Student: What chemical problem does this site on Bacteroidales serine O-acetyltransferase pose?

Tutor: It mixes oily and aromatic side chains, positively charged arginines and a strand with backbone groups available for hydrogen bonding. A binder has to suit them all at once. The structures and binding outcomes we discuss are predictions, with no measurements behind them.

Student: The target sequence, possibly one domain of the enzyme, is: MKAYWWYRYYKLGVKLGFTIGYNSLGYGVLIPHHGTIVVNGNARVGNFAVLHTCTCIAGKKEIGDYLYFSTGSQIVGNINLGDGITVASHSLVNHSEDSNLLLAGVPAVVKRLNYTKWPETDRVYNSRVQRVKTLFNRFYS

Our first template, an 82-residue minibinder, is: MSKLKELAKELAEEAVEFKKEKFKKLGIKNPKIKPFIIPLVDEDGNYFLEIIVLASKEGYGAISINWFEAPNKEDFEEVLKN

A model of the two together, with the target as the first chain:
Amino acid sequence: MKAYWWYRYYKLGVKLGFTIGYNSLGYGVLIPHHGTIVVNGNARVGNFAVLHTCTCIAGKKEIGDYLYFSTGSQIVGNINLGDGITVASHSLVNHSEDSNLLLAGVPAVVKRLNYTKWPETDRVYNSRVQRVKTLFNRFYS
Amino acid sequence: MSKLKELAKELAEEAVEFKKEKFKKLGIKNPKIKPFIIPLVDEDGNYFLEIIVLASKEGYGAISINWFEAPNKEDFEEVLKN
């Protein structure tokens, strides 16, 4: 990457309150409210994440699609999470988990199995997911 | 209009649509839409693009982030020209 584009990305991050690796997220990522968000450049997060303010993804890790990452929560350590993970507010995730779970607490534990809050529980968000998928499918066709 | 520019426009329109009721509730009538297209070549030589859409007025709004592989070199090179 040329230094010019890195510098522009860096300046945008400073303006918005973000420290986010530009290759750390997929597409369809939504930040509903501006504020401080940290995503380590060695982390990889799948498509359609929702990242709320005061959240941090630290260290090298892989996280699947449809992460719902609520205010004040952290994911730390060199761990992996599956698809459809929901992290409740003010929680600290420090160990690997499979897919479709609700995680909560400090340290976080599985509160519900077979749980997919995002996008199934919100029609507006689900409609957004479908619209964005259609746009990218058309773009690659 | 190029396919890349059309995608950026459509993603910007989607960001406004997603937030339209919130903007209306707050009295924001014409939110500013600023798509940013950022090119990246990874360590293996693969071409990627990132589209960041800001739909806001005076610091309030929503942000959509879209990192994706460029489908061809021409789309990537179009970004470098601008």

Every swap is in the binder, and the residues it contacts are the target's. Ser64, in the binder's third strand, hydrogen-bonds to Arg128, and Val79, in its second helix, touches Trp5. After S64R+V79A, does predicted binding go down?

Tutor: Yes, sharply, and no reliable pose emerges. Arginine may crowd and repel the target's Arg128, but the smaller Ala79 could also contribute.

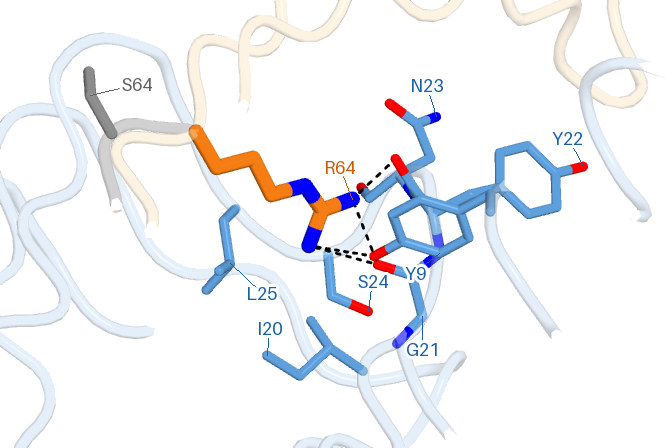
S64R is shown with the target's Tyr9 and Ile20 through Leu25, with old side chains gray, new ones orange and target residues blue. Here and below, any dashes link polar atoms that lie close in one sampled model; the discussion ignores those that don't recur across predictions.

Student: Glu50, in the second strand, grazes Tyr9 and Tyr22. Asn66 touches Tyr27 and Phe136 and bonds to Gly28's backbone. So if I introduce E50L+N66H, does modelled binding drop?

Tutor: No, it goes up, and this becomes the template. Leu50 rests against Tyr9, plausibly suiting that ring better than a charge does. His66 keeps Tyr27 and the Gly28 bond, trading Phe136 for Val132. Elsewhere, the binder's Lys22 gains a bond to Tyr125. Neither swap can be credited alone.

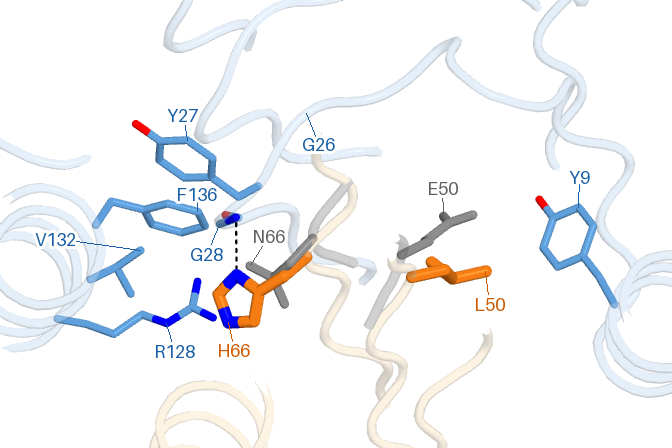
E50L and N66H are shown with the target's Tyr9, Tyr27, Gly28, Val132 and Phe136.

Student: Val41 bonds through its backbone to Trp6, and Leu54 touches Leu16. Ile63 contacts Leu16, Phe18, Ile31 and His34, pairing backbones with Ile31. What happens with V41I+L54T+I63T?

Tutor: Predicted binding is roughly unchanged, so the template stays. Ile41 meets Lys2 instead, and Thr54 still reaches Leu16. Thr63 keeps the backbone pairing and hydrogen-bonds to His34, perhaps offsetting its lost oily contacts.

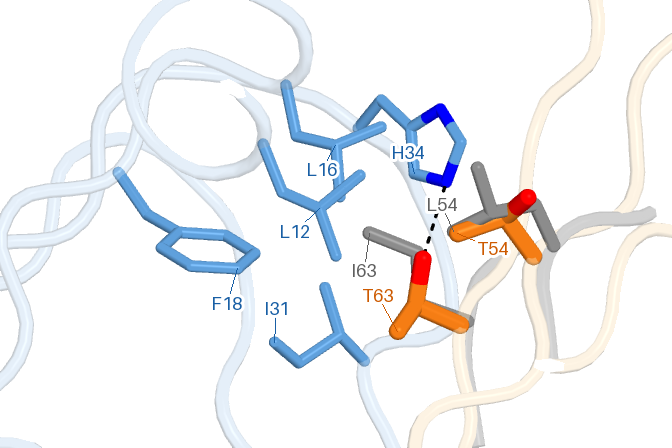
L54T and I63T are shown with the target's Leu12, Leu16, Phe18, Ile31 and His34.

Student: Leu40, in the first strand, touches Trp5 and Trp6, and Ile63 sits as before. Is L40F+I63T predicted to be deleterious?

Tutor: No, it is neutral, and the template stays. Phe40 meets Trp5, Tyr9 and Tyr22, while Thr63 again bonds to His34. The binder's Val41 loses its Trp6 bond, so gains and losses may cancel.

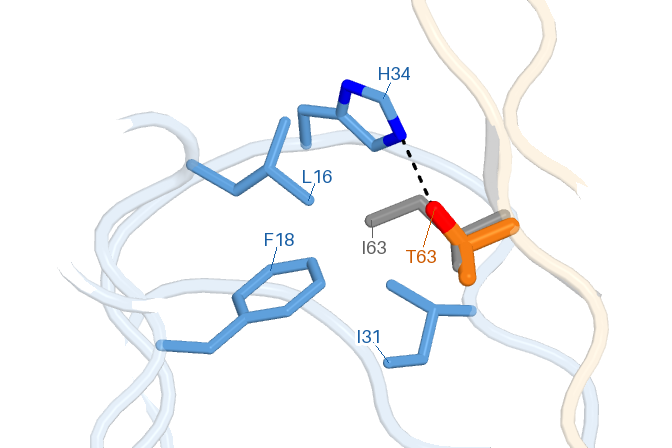
I63T is shown with the target's Leu16, Phe18, Ile31 and His34.

Student: Pro39 touches Trp5, and Val41 has that bond to Trp6. After P39M+V41W, does computed binding go down?

Tutor: No, it stays level, and neither swap is kept. Met39 still touches Trp5. Trp41 retains the bond and spreads over Met1, Lys2 and Trp5. This edge apparently accepts bulk without rewarding it.

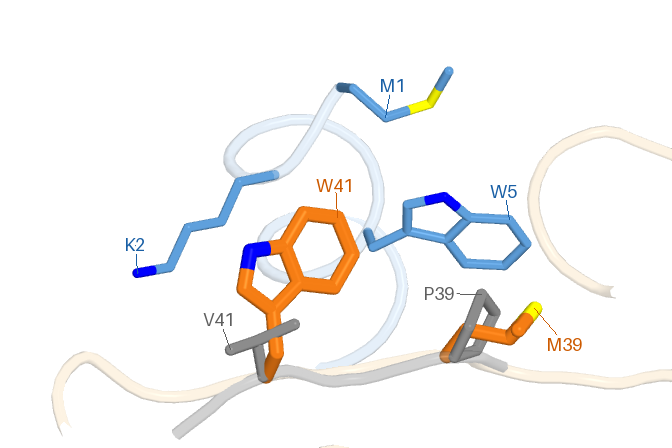
P39M and V41W are shown with the target's Met1, Lys2 and Trp5.

Student: The binder's Phe18, in its first helix, lies against Leu30, Tyr125 and Arg128. Glu43, in a loop, brushes Tyr22, and Phe68 touches Phe136. If I introduce F18N+E43R+F68L, does predicted binding fall?

Tutor: Yes, it drops steeply. Asn18 only grazes Arg128, and the binder's Lys19 now sits near that like charge. Arg43 and Leu68 keep their predecessors' contacts, so I suspect the loss of the ring that covered Leu30 and Tyr125.

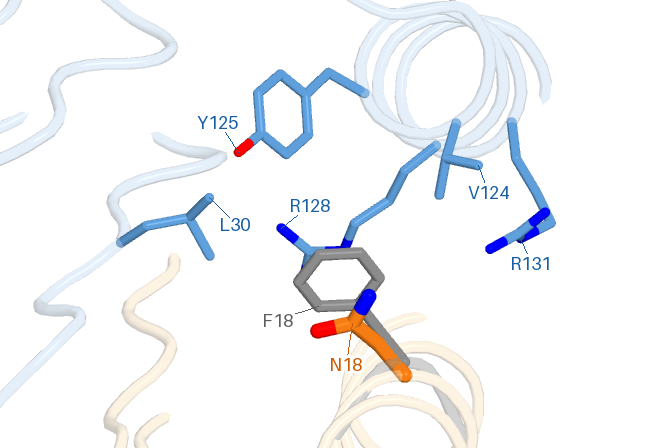
F18N is shown with the target's Leu30, Val124, Tyr125, Arg128 and Arg131.

Student: Along that helix, Glu10 touches Leu135 and forms a salt bridge with Arg138, while Leu11 contacts Leu135 and Phe136. What happens if we change both, along with Phe18, in E10Q+L11V+F18M?

Tutor: Modelled binding gets weaker. Gln10 loses the salt bridge, Val11 no longer reaches Leu135, and Met18 keeps Leu30 and Arg128 but misses Tyr125. Any of these losses could matter.

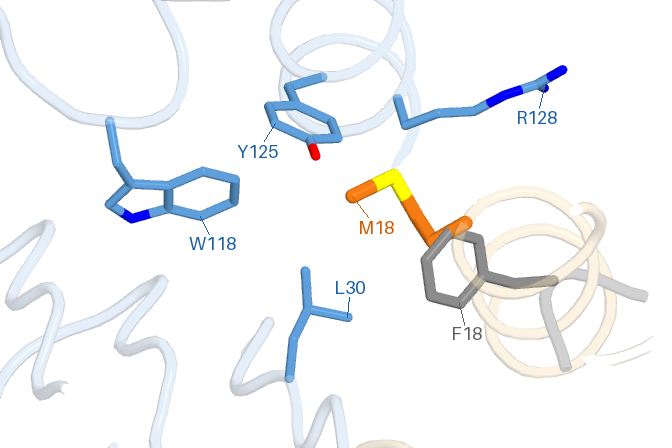
F18M is shown with the target's Leu30, Trp118, Tyr125 and Arg128, the old binder overlaid on the new pose.

Student: Leu4 touches Phe139. Glu14 forms salt bridges with Arg128 and Arg131 and touches Val132, and Glu69's backbone bonds to Tyr140. Is L4V+E14R+E69P deleterious in the predictions?

Tutor: Yes, severely, leaving no trustworthy pose. Arg14 would bring positive charge to the target's arginines, and proline lacks a backbone NH and could distort the strand's end. Their separate effects are unknown.

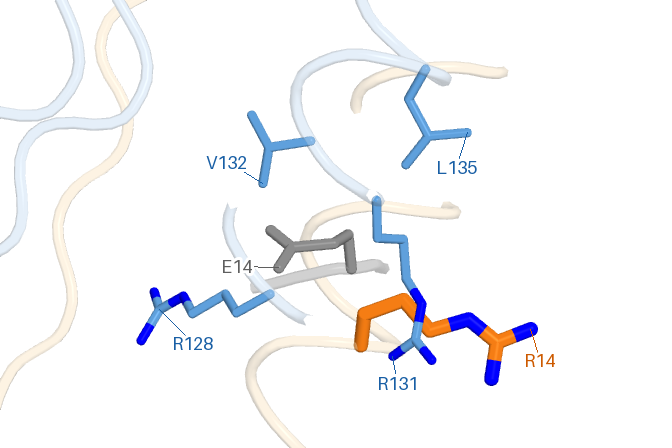
E14R is shown with the target's Arg128, Arg131, Val132 and Leu135.

Student: Leu11 sits against Leu135 and Phe136, and Val41 bonds to Trp6. After L11H+V41N, does expected binding go down?

Tutor: Yes, a long way. His11 keeps both neighbours, while Asn41 trades Trp6 for Lys2. Ile41 made that trade in a neutral round, so a polar ring in the oily patch at position 11 is the likelier cause, though unproven.

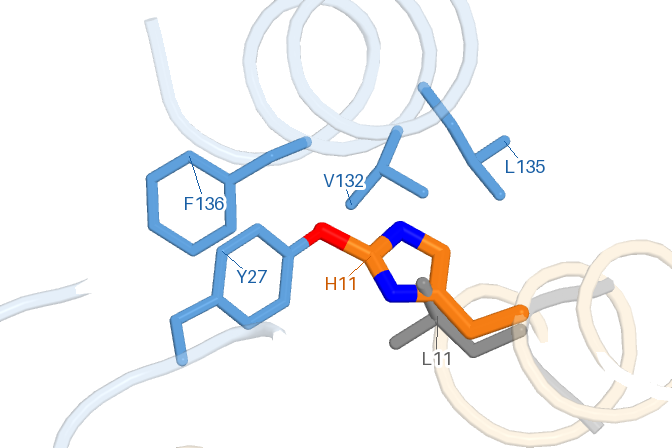
L11H is shown with the target's Tyr27, Val132, Leu135 and Phe136.

Student: Lys3 touches Phe139, Leu7 contacts Leu135, Phe136 and Phe139, and Ser64 now just skims Val29, Leu30 and Arg128. So with K3L+L7Y+S64M, does predicted binding drop?

Tutor: Yes, heavily. Leu3 finds no lasting partner, Tyr7 keeps only Phe139, and Met64 leans on Arg128. Tyrosine may fit leucine's niche poorly, and this setback, like the first, also involves enlarging Ser64.

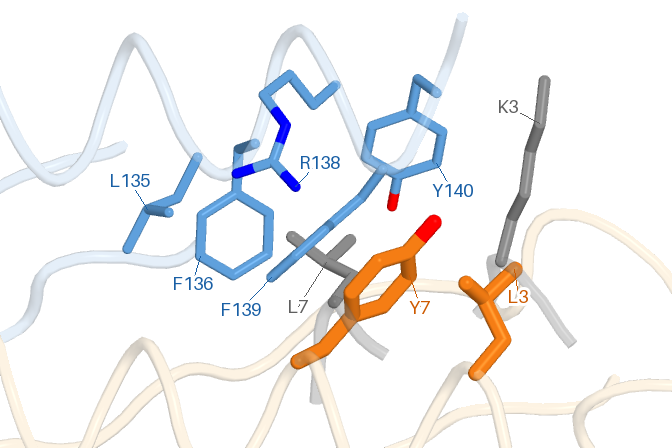
K3L and L7Y are shown with the target's Leu135, Phe136, Arg138, Phe139 and Tyr140.

Student: Leu7 has that same niche, and Glu69 its backbone bond to Tyr140. What happens with L7Y+E69D?

Tutor: Computed binding gets much weaker, and the binder shifts. Asp69 keeps the bond. Tyr7 touches Leu135, Phe139 and Tyr140, but both it and the binder's Leu11 lose Phe136. Both tyrosine rounds suggest the ring is too bulky here.

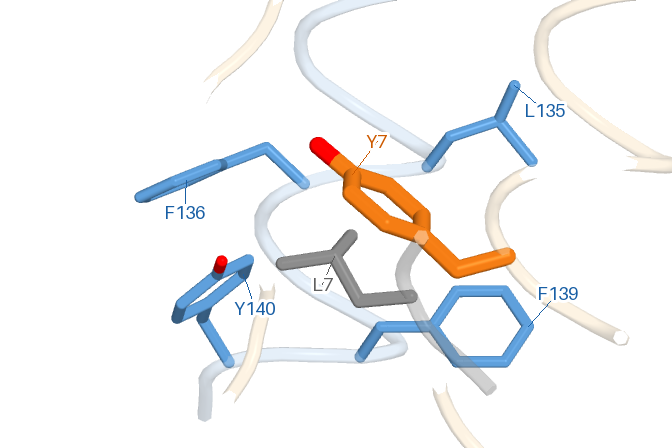
L7Y is shown with the target's Leu135, Phe136, Phe139 and Tyr140.

Student: Lys22 bonds to and rests on Tyr125. Ile65 touches Val29 and pairs backbones with Gly28 and Val29, and Phe68 touches Phe136. Is K22D+I65A+F68Y predicted to be deleterious?

Tutor: Yes, strongly. Asp22 has no stable contact, and Ala65 retains only the Val29 backbone bond, although Tyr68 adds Phe139. Alanine favors strands less than isoleucine does, so the pairing may loosen, on top of the loss at Tyr125.

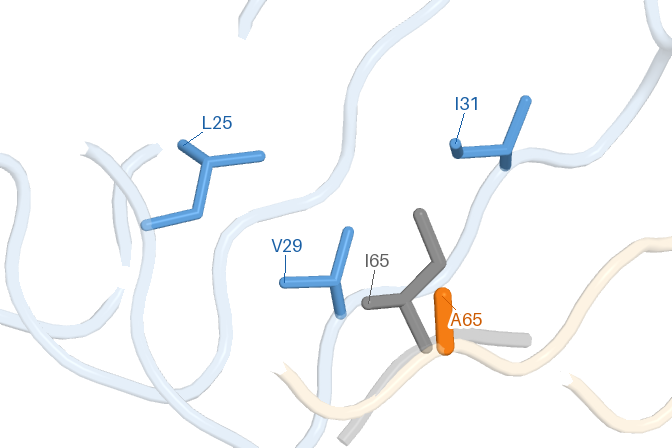
I65A is shown with the target's Leu25, Val29 and Ile31.

Student: Leu40 touches Trp5 and Trp6, and Ile63 lies among Leu16, Phe18, Ile31 and His34. Trp67 contacts Tyr9, Tyr22 and Asn23, pairing backbones with Gly26 and Tyr27. After L40Y+I63T+W67N, does modelled binding go down?

Tutor: No, it goes up instead, giving a new template. Tyr40 meets Met1, Tyr22 and Asn23, and Thr63 bonds to His34. Asn67 keeps the pairing and adds a bond to Leu25's backbone. Tyrosine may take over space that tryptophan vacates. Thr63 appeared in neutral rounds, so the gain may depend on the combination.

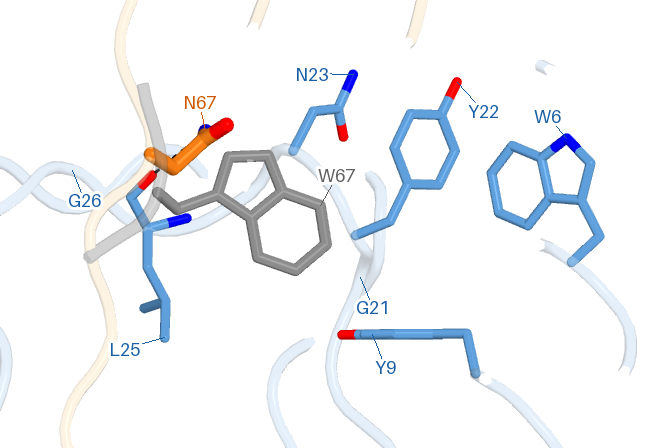
W67N is shown with the target's Trp6, Tyr9, Tyr22, Asn23, Leu25 and Gly26.

Student: Glu14 still bridges to Arg128 and Arg131, and Lys22 bonds to Tyr125. If I introduce E14P+K22L, does predicted binding fall?

Tutor: Yes, it drops. Pro14 touches Arg131 and Val132 without salt bridges, and Leu22 makes no consistent contact. Losing these polar links probably costs something, and proline may also bend the helix.

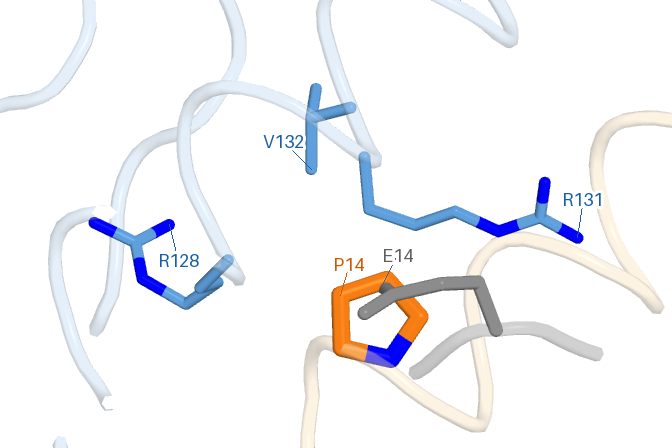
E14P is shown with the target's Arg128, Arg131 and Val132, the old binder overlaid on the new pose.

Student: Ile38 touches Trp5, while Ser56, in the second strand, has no regular partner. What happens with I38F+S56E?

Tutor: Little changes in predicted binding, so the template stays. Phe38 moves to Arg8, Tyr9 and Leu12, and Glu56 reaches His34. The binder's Leu54 loses Leu12, so contact may simply be redistributed.

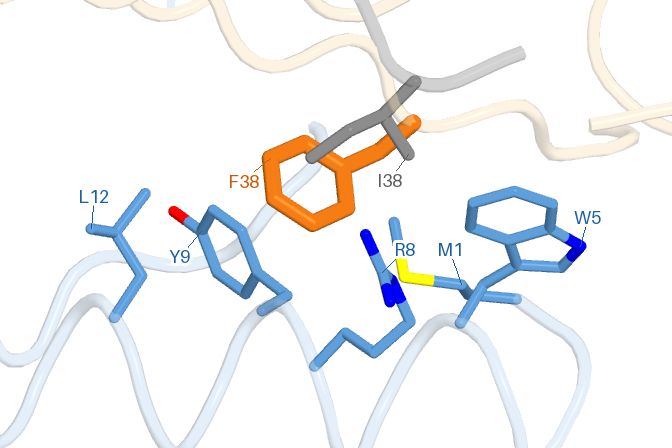
I38F is shown with the target's Met1, Trp5, Arg8, Tyr9 and Leu12.

Student: Glu6 touches Phe139, Lys19 grazes Leu30, and Phe68 contacts Phe136 and Tyr140. Is E6L+K19E+F68V deleterious to expected binding?

Tutor: No, it is neutral, and nothing is adopted. Leu6 and Glu19 keep the same partners, while Val68 holds only Phe136. A ring at position 68 seems dispensable here.

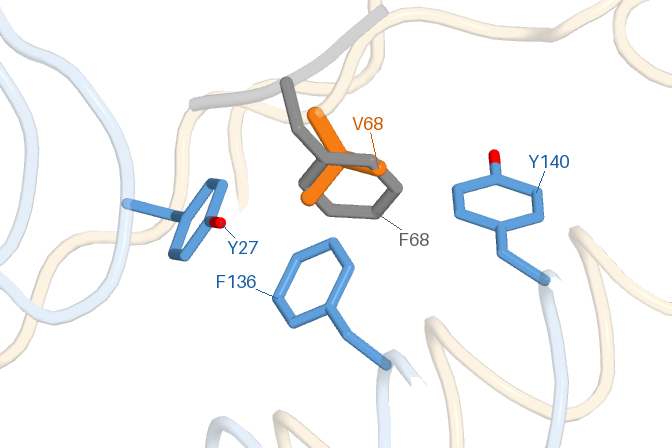
F68V is shown with the target's Tyr27, Phe136 and Tyr140.

Student: Which design comes out best?

Tutor: The one carrying E50L+N66H and L40Y+I63T+W67N. It is predicted to bind far better than the start, with a confidently modelled interface.

Its sequence is: MSKLKELAKELAEEAVEFKKEKFKKLGIKNPKIKPFIIPYVDEDGNYFLLIIVLASKEGYGATSIHNFEAPNKEDFEEVLKN

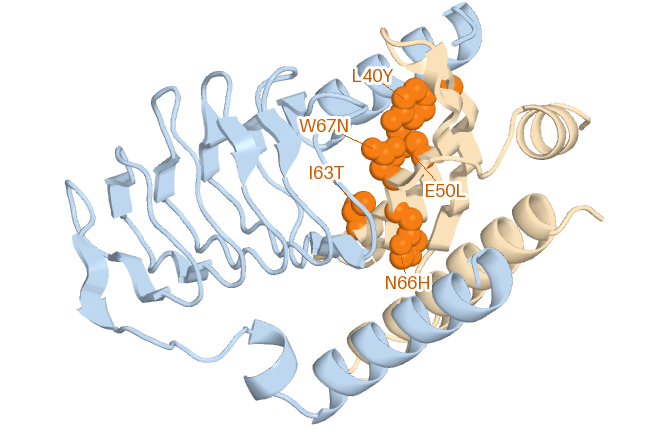
The final complex shows the target in pale blue, the binder in pale orange and side chains differing from the start as orange spheres.

Student: So what does this target want from a binder?

Tutor: Swaps came in groups, so single-position lessons are inferences. On the binder's first helix, the predictions favor leucines at 7 and 11 against the target's Leu135 and Phe136, and glutamates at 10 and 14 facing its arginines. They also favor Phe18 over the target's Leu30 and Tyr125, with Lys22 bonding to that tyrosine.

The binder's third strand should pair with the target's backbone, with a small residue at 64, a branched oily one at 65, and hydrogen-bonding side chains such as Thr63, His66 and Asn67. Beside it, Leu50 covers the target's Tyr9, and Tyr40 its Tyr22. Binder positions 38, 39 and 41 appear to tolerate larger oily groups.

The predictions argue against tyrosine at 7, a smaller or polar residue at 11, losing the ring at 18, positive charge or proline at 14, bulk at 64, and trimming the side chains at 22 and 65.